# Minibinder substitutions against peroxynitrite isomerase

Target, peroxynitrite isomerase from Actinomycetota: MAALHADVAGLAPLLGVWSGRGSGEYPTIEPFGYTEQISFAHVGKPFLAYRQTTTADDGRPLHAETGFLRVPSPGRAEWVLAHPNGLTEIEEGTLAVSGSVIELELSSTAVGRTTSAKVVTALSRSLRVAGDELTYTLRMAAVGQPMQHHLAATLHKTAEG

Starting binder, 63 residues: SEEEEARRLFAAQRLDRFLENILVYMQENGIDDPEAIELIPELLRIVNRYMKEEFGYDSPPIQ

Computed backbone of the complex, before any changes:
């Protein structure tokens, strides 16, 4: 068990496994609900490993993503992500830590797409951890639509990091 | 038949992509007709609902 790297020490409240529920909407789809699991882990290097999966209300697998969360300097965060639908996402922005409360406010600085992926041009993420509760929202500009709300979820910690 | 079902799903997926491309083209070229901006996303919602109900196929942009 490696010690948490000093560069990411402020992210310690994220470590572990989180489970809960979210909802999605967008002008081009019917609104939907989902169940979600997120994990953050580390190996003593200056990053956290992120994994996420969702399932539909009827139990069908929906989405997955994976990536790495970095703190390159105090008050800043970078999140590098890959999606199985053919997208990559680089998010950058602010990290605020107050006691055990974490707030991330990130906007995409790059979105990569395979030829067959849907056109996604921008994403932004807001994430907050307080106690055993993790909440997030995601805004998206995709498929010719302007930047707007897409996903929101509330998760609770189910295993310690 | 399974072959006919696969063909119908494929056709619906192509329709979905075609409608998405229209919206992207309009945005990229500043074509901002209010009626089209309102109606084309609704057509996409209908096509996506059709695919989900008929074939169990989910096609959201990122979820």
């Amino acid at each position: 068990m490696a010690a948490l790297h000093a560069d990411v020490a402020g992210l310690a409240p994220l470590l572990g496994v989180w489970s809960g529920r979210g909802s999605g909407e967008y002008p081009t789809i019917e609104p939907f609900g989902y169940t979600e699991q997120i994990s953050f882990a580390h190996v003593g290097k200056p990053f956290l490993a992120y994994r996420q999966t969702t399932t539909a209300d009827d139990g069908r697998p929906l989405h997955a993503e994976t990536g790495f969360l970095r703190v390159p300097s105090p008050g800043r965060a970078e999140w590098v992500l890959a999606h199985p639908n053919g997208l990559t996402e680089i998010e950058e922005g602010t990290l605020a830590v107050s006691g055990s409360v974490i707030e991330l406010e990130l906007s995409s600085t790059a979105v990569g797409r395979t030829t067959s992926a849907k056109v996604v041009t921008a994403l932004s993420r807001s994430l907050r951890v307080a106690g055993d509760e993790l909440t997030y929202t995601l805004r998206m500009a995709a498929v010719g639509q302007p930047m707007q709300h897409h996903l929101a979820a509330t998760l609770h910690k189910t295993a310690e990091g | 038949s399974e072959e006919e079902e696969a063909r119908r799903l494929f056709a619906a997926q192509r329709l979905d992509r075609f409608l998405e491309n229209i919206l992207v083209y309009m945005q990229e070229n500043g074509i901002d007709d209010p009626e089209a901006i309102e109606l084309i996303p609704e057509l996409l919602r209908i096509v996506n609902r059709y695919m989900k109900e008929e074939f169990g196929y989910d096609s959201p942009p990122i979820q």

Binder helix 1 starts against the target loops carrying Lys118 and Val143, and helix 2 along the loop from Pro27 to Glu30. The binder's C-terminal tail reaches target strands bearing Phe32, His83, Met140 and Leu151. All structures and binding changes here are predictions, not measurements. Each round modifies the reference, the best design so far.

## 1. Q27D

Gln27, in binder helix 1, rests against target Gly144. For Q27D, predicted binding is higher, and it becomes the reference. Asp27 keeps that contact, while distant binder Gln63 gains one with target His63. The contacts offer no clear explanation.

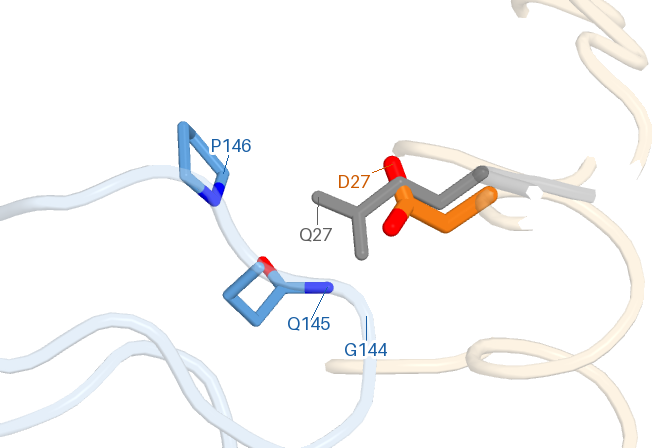
Q27D near target Gly144, Gln145 and Pro146, with the old side chain gray, the new orange and target residues blue. Each close-up shows one of several predicted models, with close polar atoms joined by dashes; only those that persist from model to model count as bonds in the text.

## 2. R49P+S59N+Q63L

Binder Arg49, in helix 2, forms a salt bridge with target Glu30. In the tail, Ser59 hydrogen-bonds to target Lys118, and Gln63 touches target Phe32, His63 and Leu151. Set against the reference, this variant is predicted to be a weaker binder and is dropped.

Pro49 loses the salt bridge, Asn59 still bonds to target Lys118, and Leu63 moves to target His83, Leu123, Leu138 and Met140. The lost charge pair and a helix-straining proline may outweigh that greasy contact.

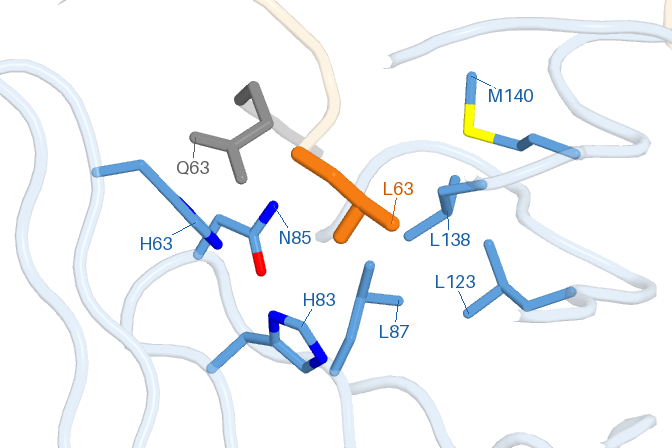
Q63L among target His83, Leu123, Leu138 and Met140.

## 3. R17Y+E20D+L23I+V24L

In binder helix 1, Arg17 bonds to the backbone of target Ser116, and Glu20 pairs with target Lys118. Leu23 grazes the target's Val143 loop, while Val24 meets target Val119 and Val143. The predicted verdict is a severely impaired binder, so the reference stays.

No reliable placement emerges. The shorter Asp20 might fall short of the lysine, but no substitution can be singled out.

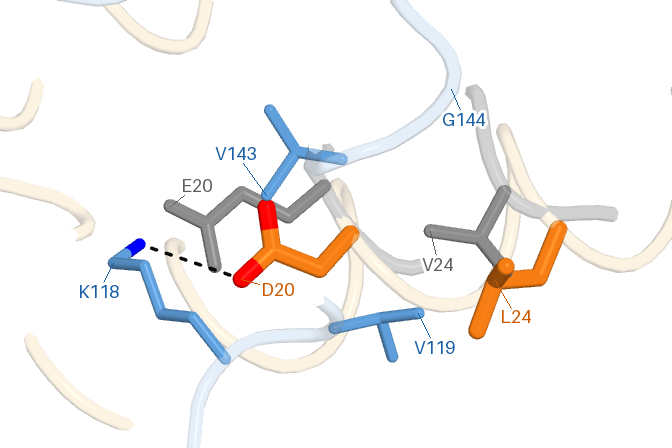
E20D and V24L near target Lys118, Val119 and Val143.

## 4. V24I+P41R+S59V+P60A

Binder Val24 lies against target Val119 and Val143, and Pro41, in helix 2, against target Pro27. Ser59 bonds to target Lys118, and Pro60 skims target Ile29 and Lys118. Carrying these substitutions, the binder forms a stronger predicted interaction and becomes the reference.

Ile24 keeps both valine contacts, and Arg41 adds a hydrogen bond to target Gln145. Val59 trades its polar partner for target Ile29 and Phe32, and Ala60 meets target Leu62. Better nonpolar contact and arginine's reach plausibly offset lost hydrogen bonds to target Thr28 and Lys118, though credit cannot be divided.

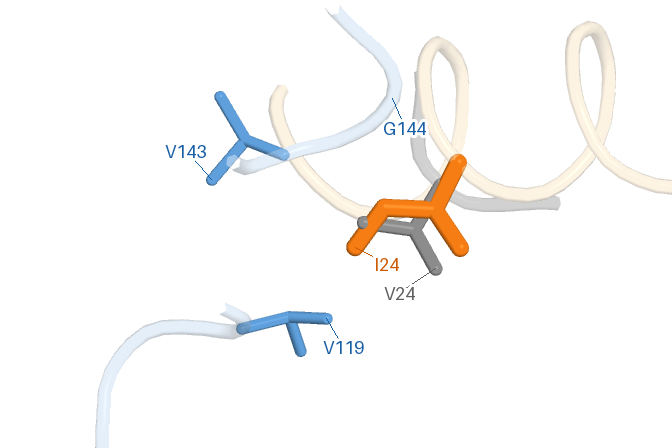
V24I beside target Val119, Val143 and Gly144.

## 5. K52D+D58N+P61Y

Binder Lys52, in helix 2, sits near the like-charged target Arg60. Tail residue Asp58 pairs with that arginine, and Pro61 currently touches target Phe32, Tyr34, His63 and Leu151. For this combination, computed binding is higher, and all three substitutions carry forward.

Asp52 takes over the salt bridge, and Asn58 bonds to the backbone of target Leu62. Tyr61 nestles among target Tyr26, Ile29, Lys118, Met140, Ala142 and Val143, bonding to target Thr28 and, through its backbone, Asn85. Relieved repulsion and a better-filled pocket may both contribute.

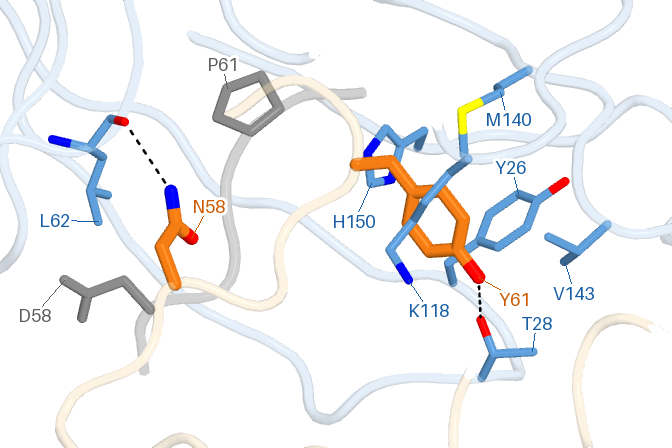
P61Y and D58N near target Tyr26, Thr28, Leu62 and Met140, with the old binder laid onto the new pose.

## 6. A36L

Ala36, in binder helix 2, has no lasting target contact. The A36L variant is predicted to be equivalent to the reference and is not kept. Leu36 also misses the target, so its bulk probably has nothing to fill.

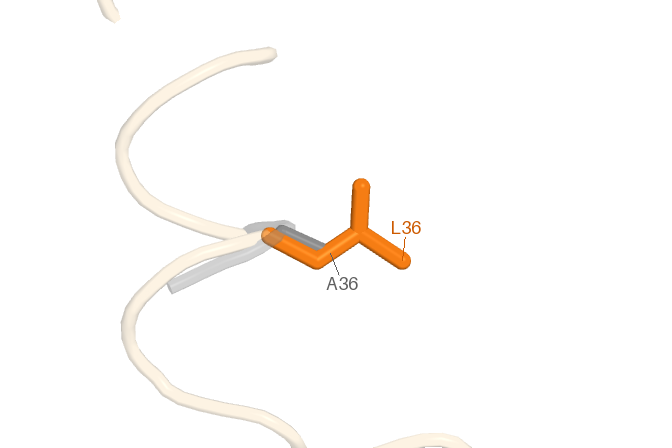
A36L, with no target residue close enough to draw.

## 7. L23Y+I37L+L44Y+Y61F

Binder Leu23 grazes the target's Val143 loop. In helix 2, Ile37 skims target Gln145 and Leu44 leans on target Thr28, the hydrogen-bond partner of binder Tyr61. The modelled verdict is a greatly impaired binder, which is discarded.

Its position on the target is uncertain. Phe61 lacks the hydroxyl, and the new tyrosines could crowd the helices, but these effects are not separated.

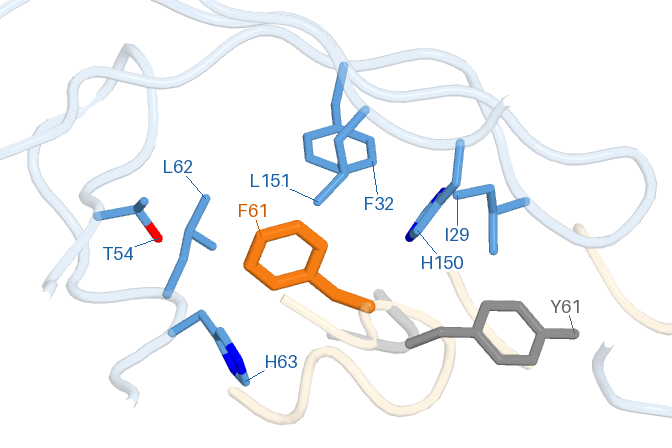
Y61F with target Ile29, Phe32, His63 and Leu151.

## 8. E20L+L23D+L44S+N58L

Binder Glu20 pairs with target Lys118, Leu23 lies at the interface edge, Leu44 touches target Thr28, and Asn58 bonds to target Leu62. With these substitutions, the predicted interaction is far weaker, and the reference stands.

No dependable complex is found. The new leucines cannot make the old polar contacts, and Asp23 and Ser44 may loosen the binder's fold.

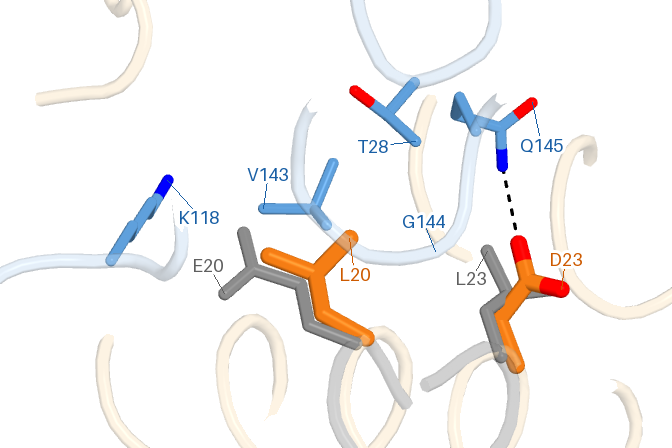
E20L and L23D near target Thr28, Lys118 and Val143.

## 9. I24V+R41K+V59S

Binder Ile24 touches target Val119 and Val143, Arg41 contacts target Pro27 and Gln145, and Val59 now only brushes target Ile29 and Lys118. For this set, predicted binding is much lower, and it is dropped.

Val24 and Lys41 keep the same partners, and Ser59 stays peripheral. Elsewhere, binder Arg17 and Arg45 lose bonds to the backbones of target Ala117 and Thr28. Smaller side chains may seat the helices less snugly, but the contacts only partly explain so large a fall.

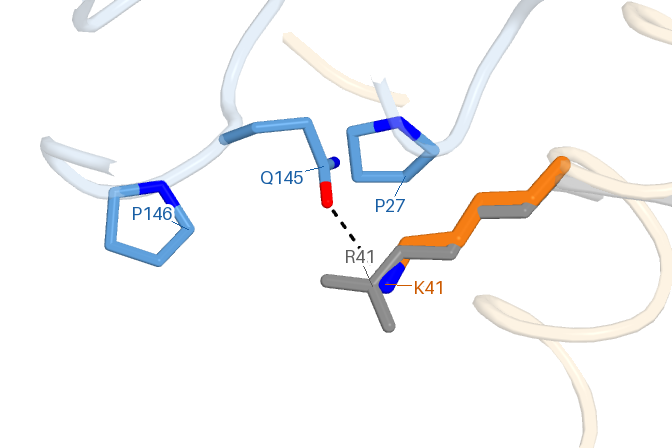
R41K beside target Pro27, Gln145 and Pro146.

## 10. E20D+R41Y+N48L

Binder Glu20 pairs with target Lys118, and Arg41 bonds to target Gln145. Asn48, in helix 2, bonds to the backbone of target Thr28. Against the reference, this variant is a far weaker binder in the prediction and is set aside.

It has no trustworthy placement. Disturbing polar anchors on both helices at once is a possible cause.

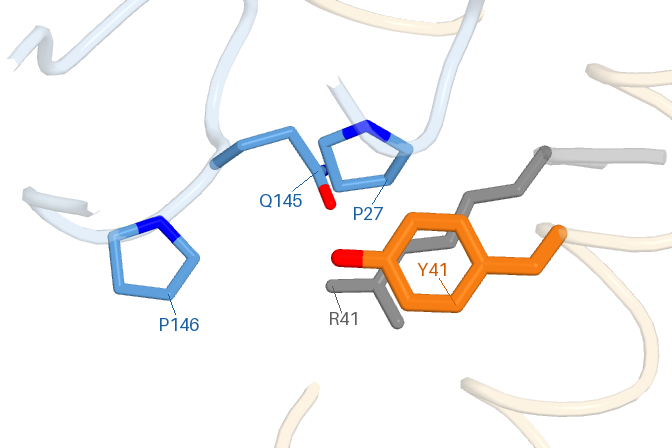
R41Y near target Pro27, Gln145 and Pro146, with the variant laid onto the earlier design's pose.

## 11. E20Q+L23T+V59I

Binder Glu20 contacts target Lys118 and Val143, while Leu23 and Val59 touch the target only lightly. The computed verdict is an impaired binder, leaving the reference unchanged.

Gln20 and Thr23 bond to the backbones of target Val119 and Val143 respectively, and Ile59 reaches target Phe32. These gains may not repay the lost salt bridge, or threonine may suit the helix less than leucine.

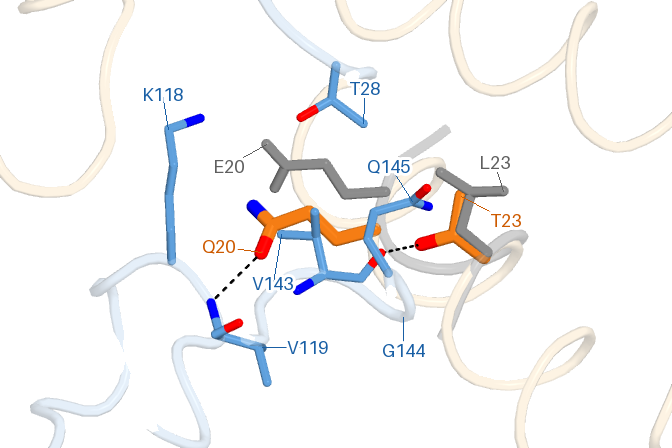
E20Q and L23T near target Lys118, Val119 and Val143.

## 12. Q63G

The binder's terminal Gln63 touches target Phe32, Tyr34 and Leu151 and bonds to target Gln52 and Thr54. Carrying Q63G, the binder roughly matches the reference's predicted interaction, and Gln63 is retained.

Gly63 bonds through its backbone to target Thr54 and His63, while binder Ile62 gains target Leu123. The tail apparently adjusts enough to compensate for the missing side chain.

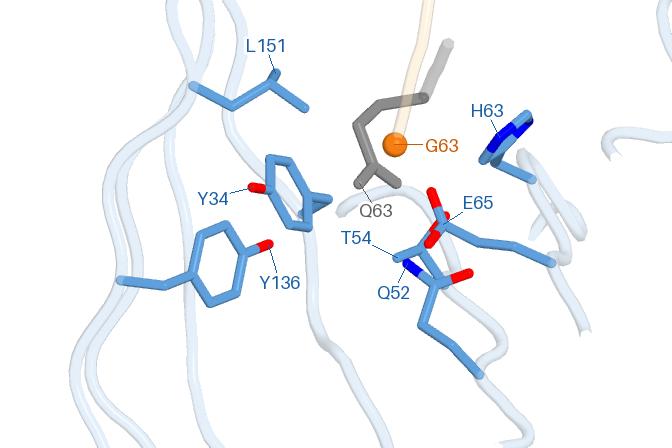
Q63G near target Tyr34, Gln52, Thr54 and His63.

## 13. E42A

Glu42, in binder helix 2, has no persistent target partner. For E42A, predicted binding is steady, and the reference stays. Ala42 makes no contact either, suggesting this charge matters little to the interface.

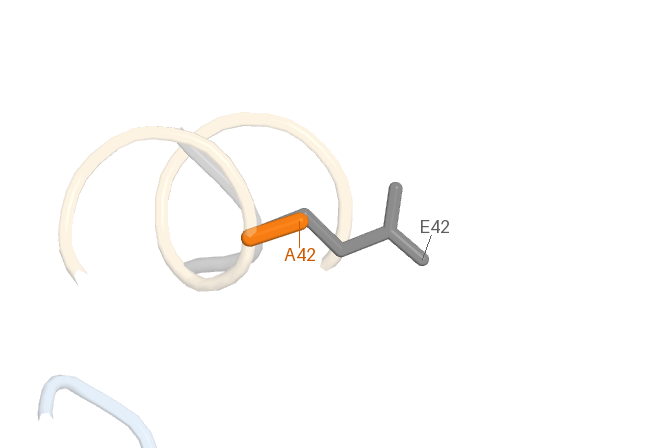
E42A, with no target residue within drawing range.

## 14. Y61P

Binder Tyr61 occupies the pocket bounded by target Tyr26, Ile29, Met140 and Val143, bonding to target Thr28. Compared with the reference, Y61P is predicted to be a weaker binder and is dropped.

Pro61 keeps target Asn85, Lys118, Met140 and Ala142 but loses Tyr26, Thr28, Ile29 and Val143. This single reversal supports a contribution from tyrosine in round 5, probably through its reach and hydrogen bonding.

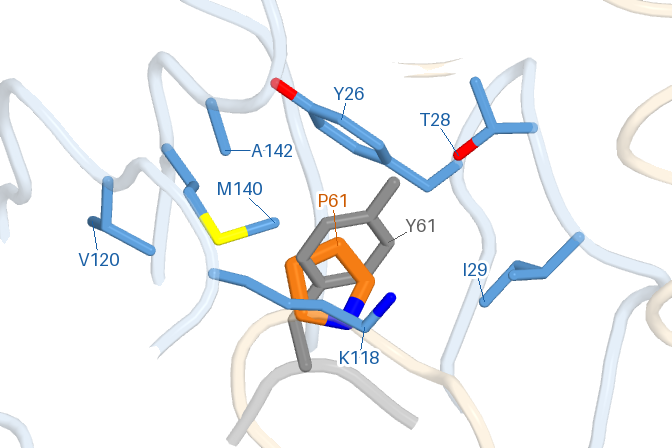
Y61P among target Tyr26, Thr28, Ile29 and Met140.

## 15. N29K

Asn29, in binder helix 1, makes no regular target contact. The predicted verdict for N29K is an equivalent binder, and it is not adopted. Lys29 likewise finds no partner, and binder Arg17 loses its bond to target Ala117 without evident cost.

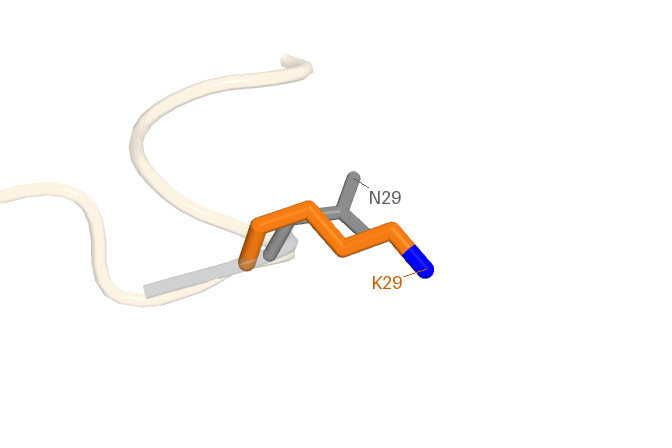
N29K, with no target residue near enough to show.

## 16. I62N

Ile62, in the binder's tail, sits against target His83, Leu138 and Leu151, with a backbone bond to target His63. Carrying I62N, the binder forms a weaker predicted interaction, so Ile62 stays.

Asn62 touches only target Lys118, and binder Tyr61 loses target Tyr26. A polar amide probably suits this largely hydrophobic recess poorly, unseating the tail.

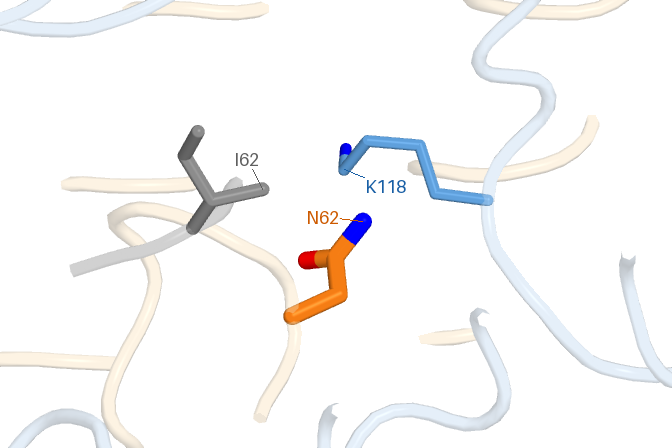
I62N near target Lys118, with the old binder laid onto the new pose.

## The final design and what the target favors

The best design is the round 5 reference, carrying V24I+Q27D+P41R+K52D+D58N+S59V+P60A+P61Y. Its modelled interface is confident, and its predicted binding is far better than the starting binder's.

Final sequence: SEEEEARRLFAAQRLDRFLENILIYMDENGIDDPEAIELIRELLRIVNRYMDEEFGYNVAYIQ

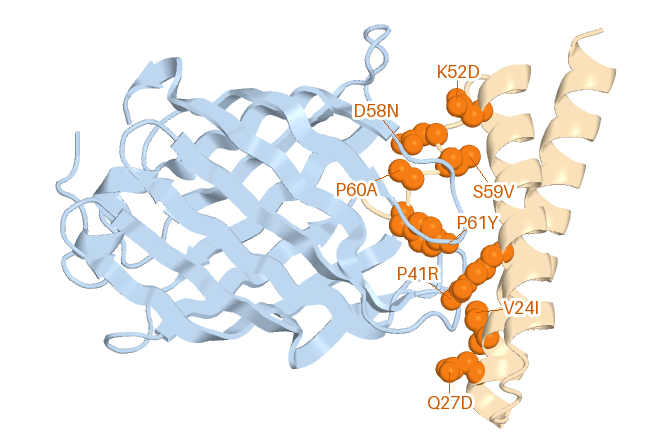
The final complex, with the target pale blue, the binder pale orange and side chains that differ from the start as orange spheres.

The predictions most clearly favor tyrosine at binder position 61, reaching target Tyr26 and Thr28, and a hydrophobic isoleucine at 62, against target Leu138 and Leu151. Aspartate is preferred to glutamine at 27, for unclear reasons.

Combined substitutions give less direct support for matching the target's charges: binder Glu20 with target Lys118, binder Arg49 with target Glu30, and binder Asp52 with target Arg60. They also favor binder Ile24 against the target's valines, Arg41 reaching target Gln145, Asn48 and Asn58 bonding to target backbone, and Val59 in the tail.

The predictions argue against proline at binder position 61 and asparagine at 62. Every variant altering binder Glu20, Leu23 or Leu44 also fares worse, though always with other substitutions present. Binder positions 29, 36 and 42 tolerate the changes tried, and position 63 can lose its side chain at little predicted cost.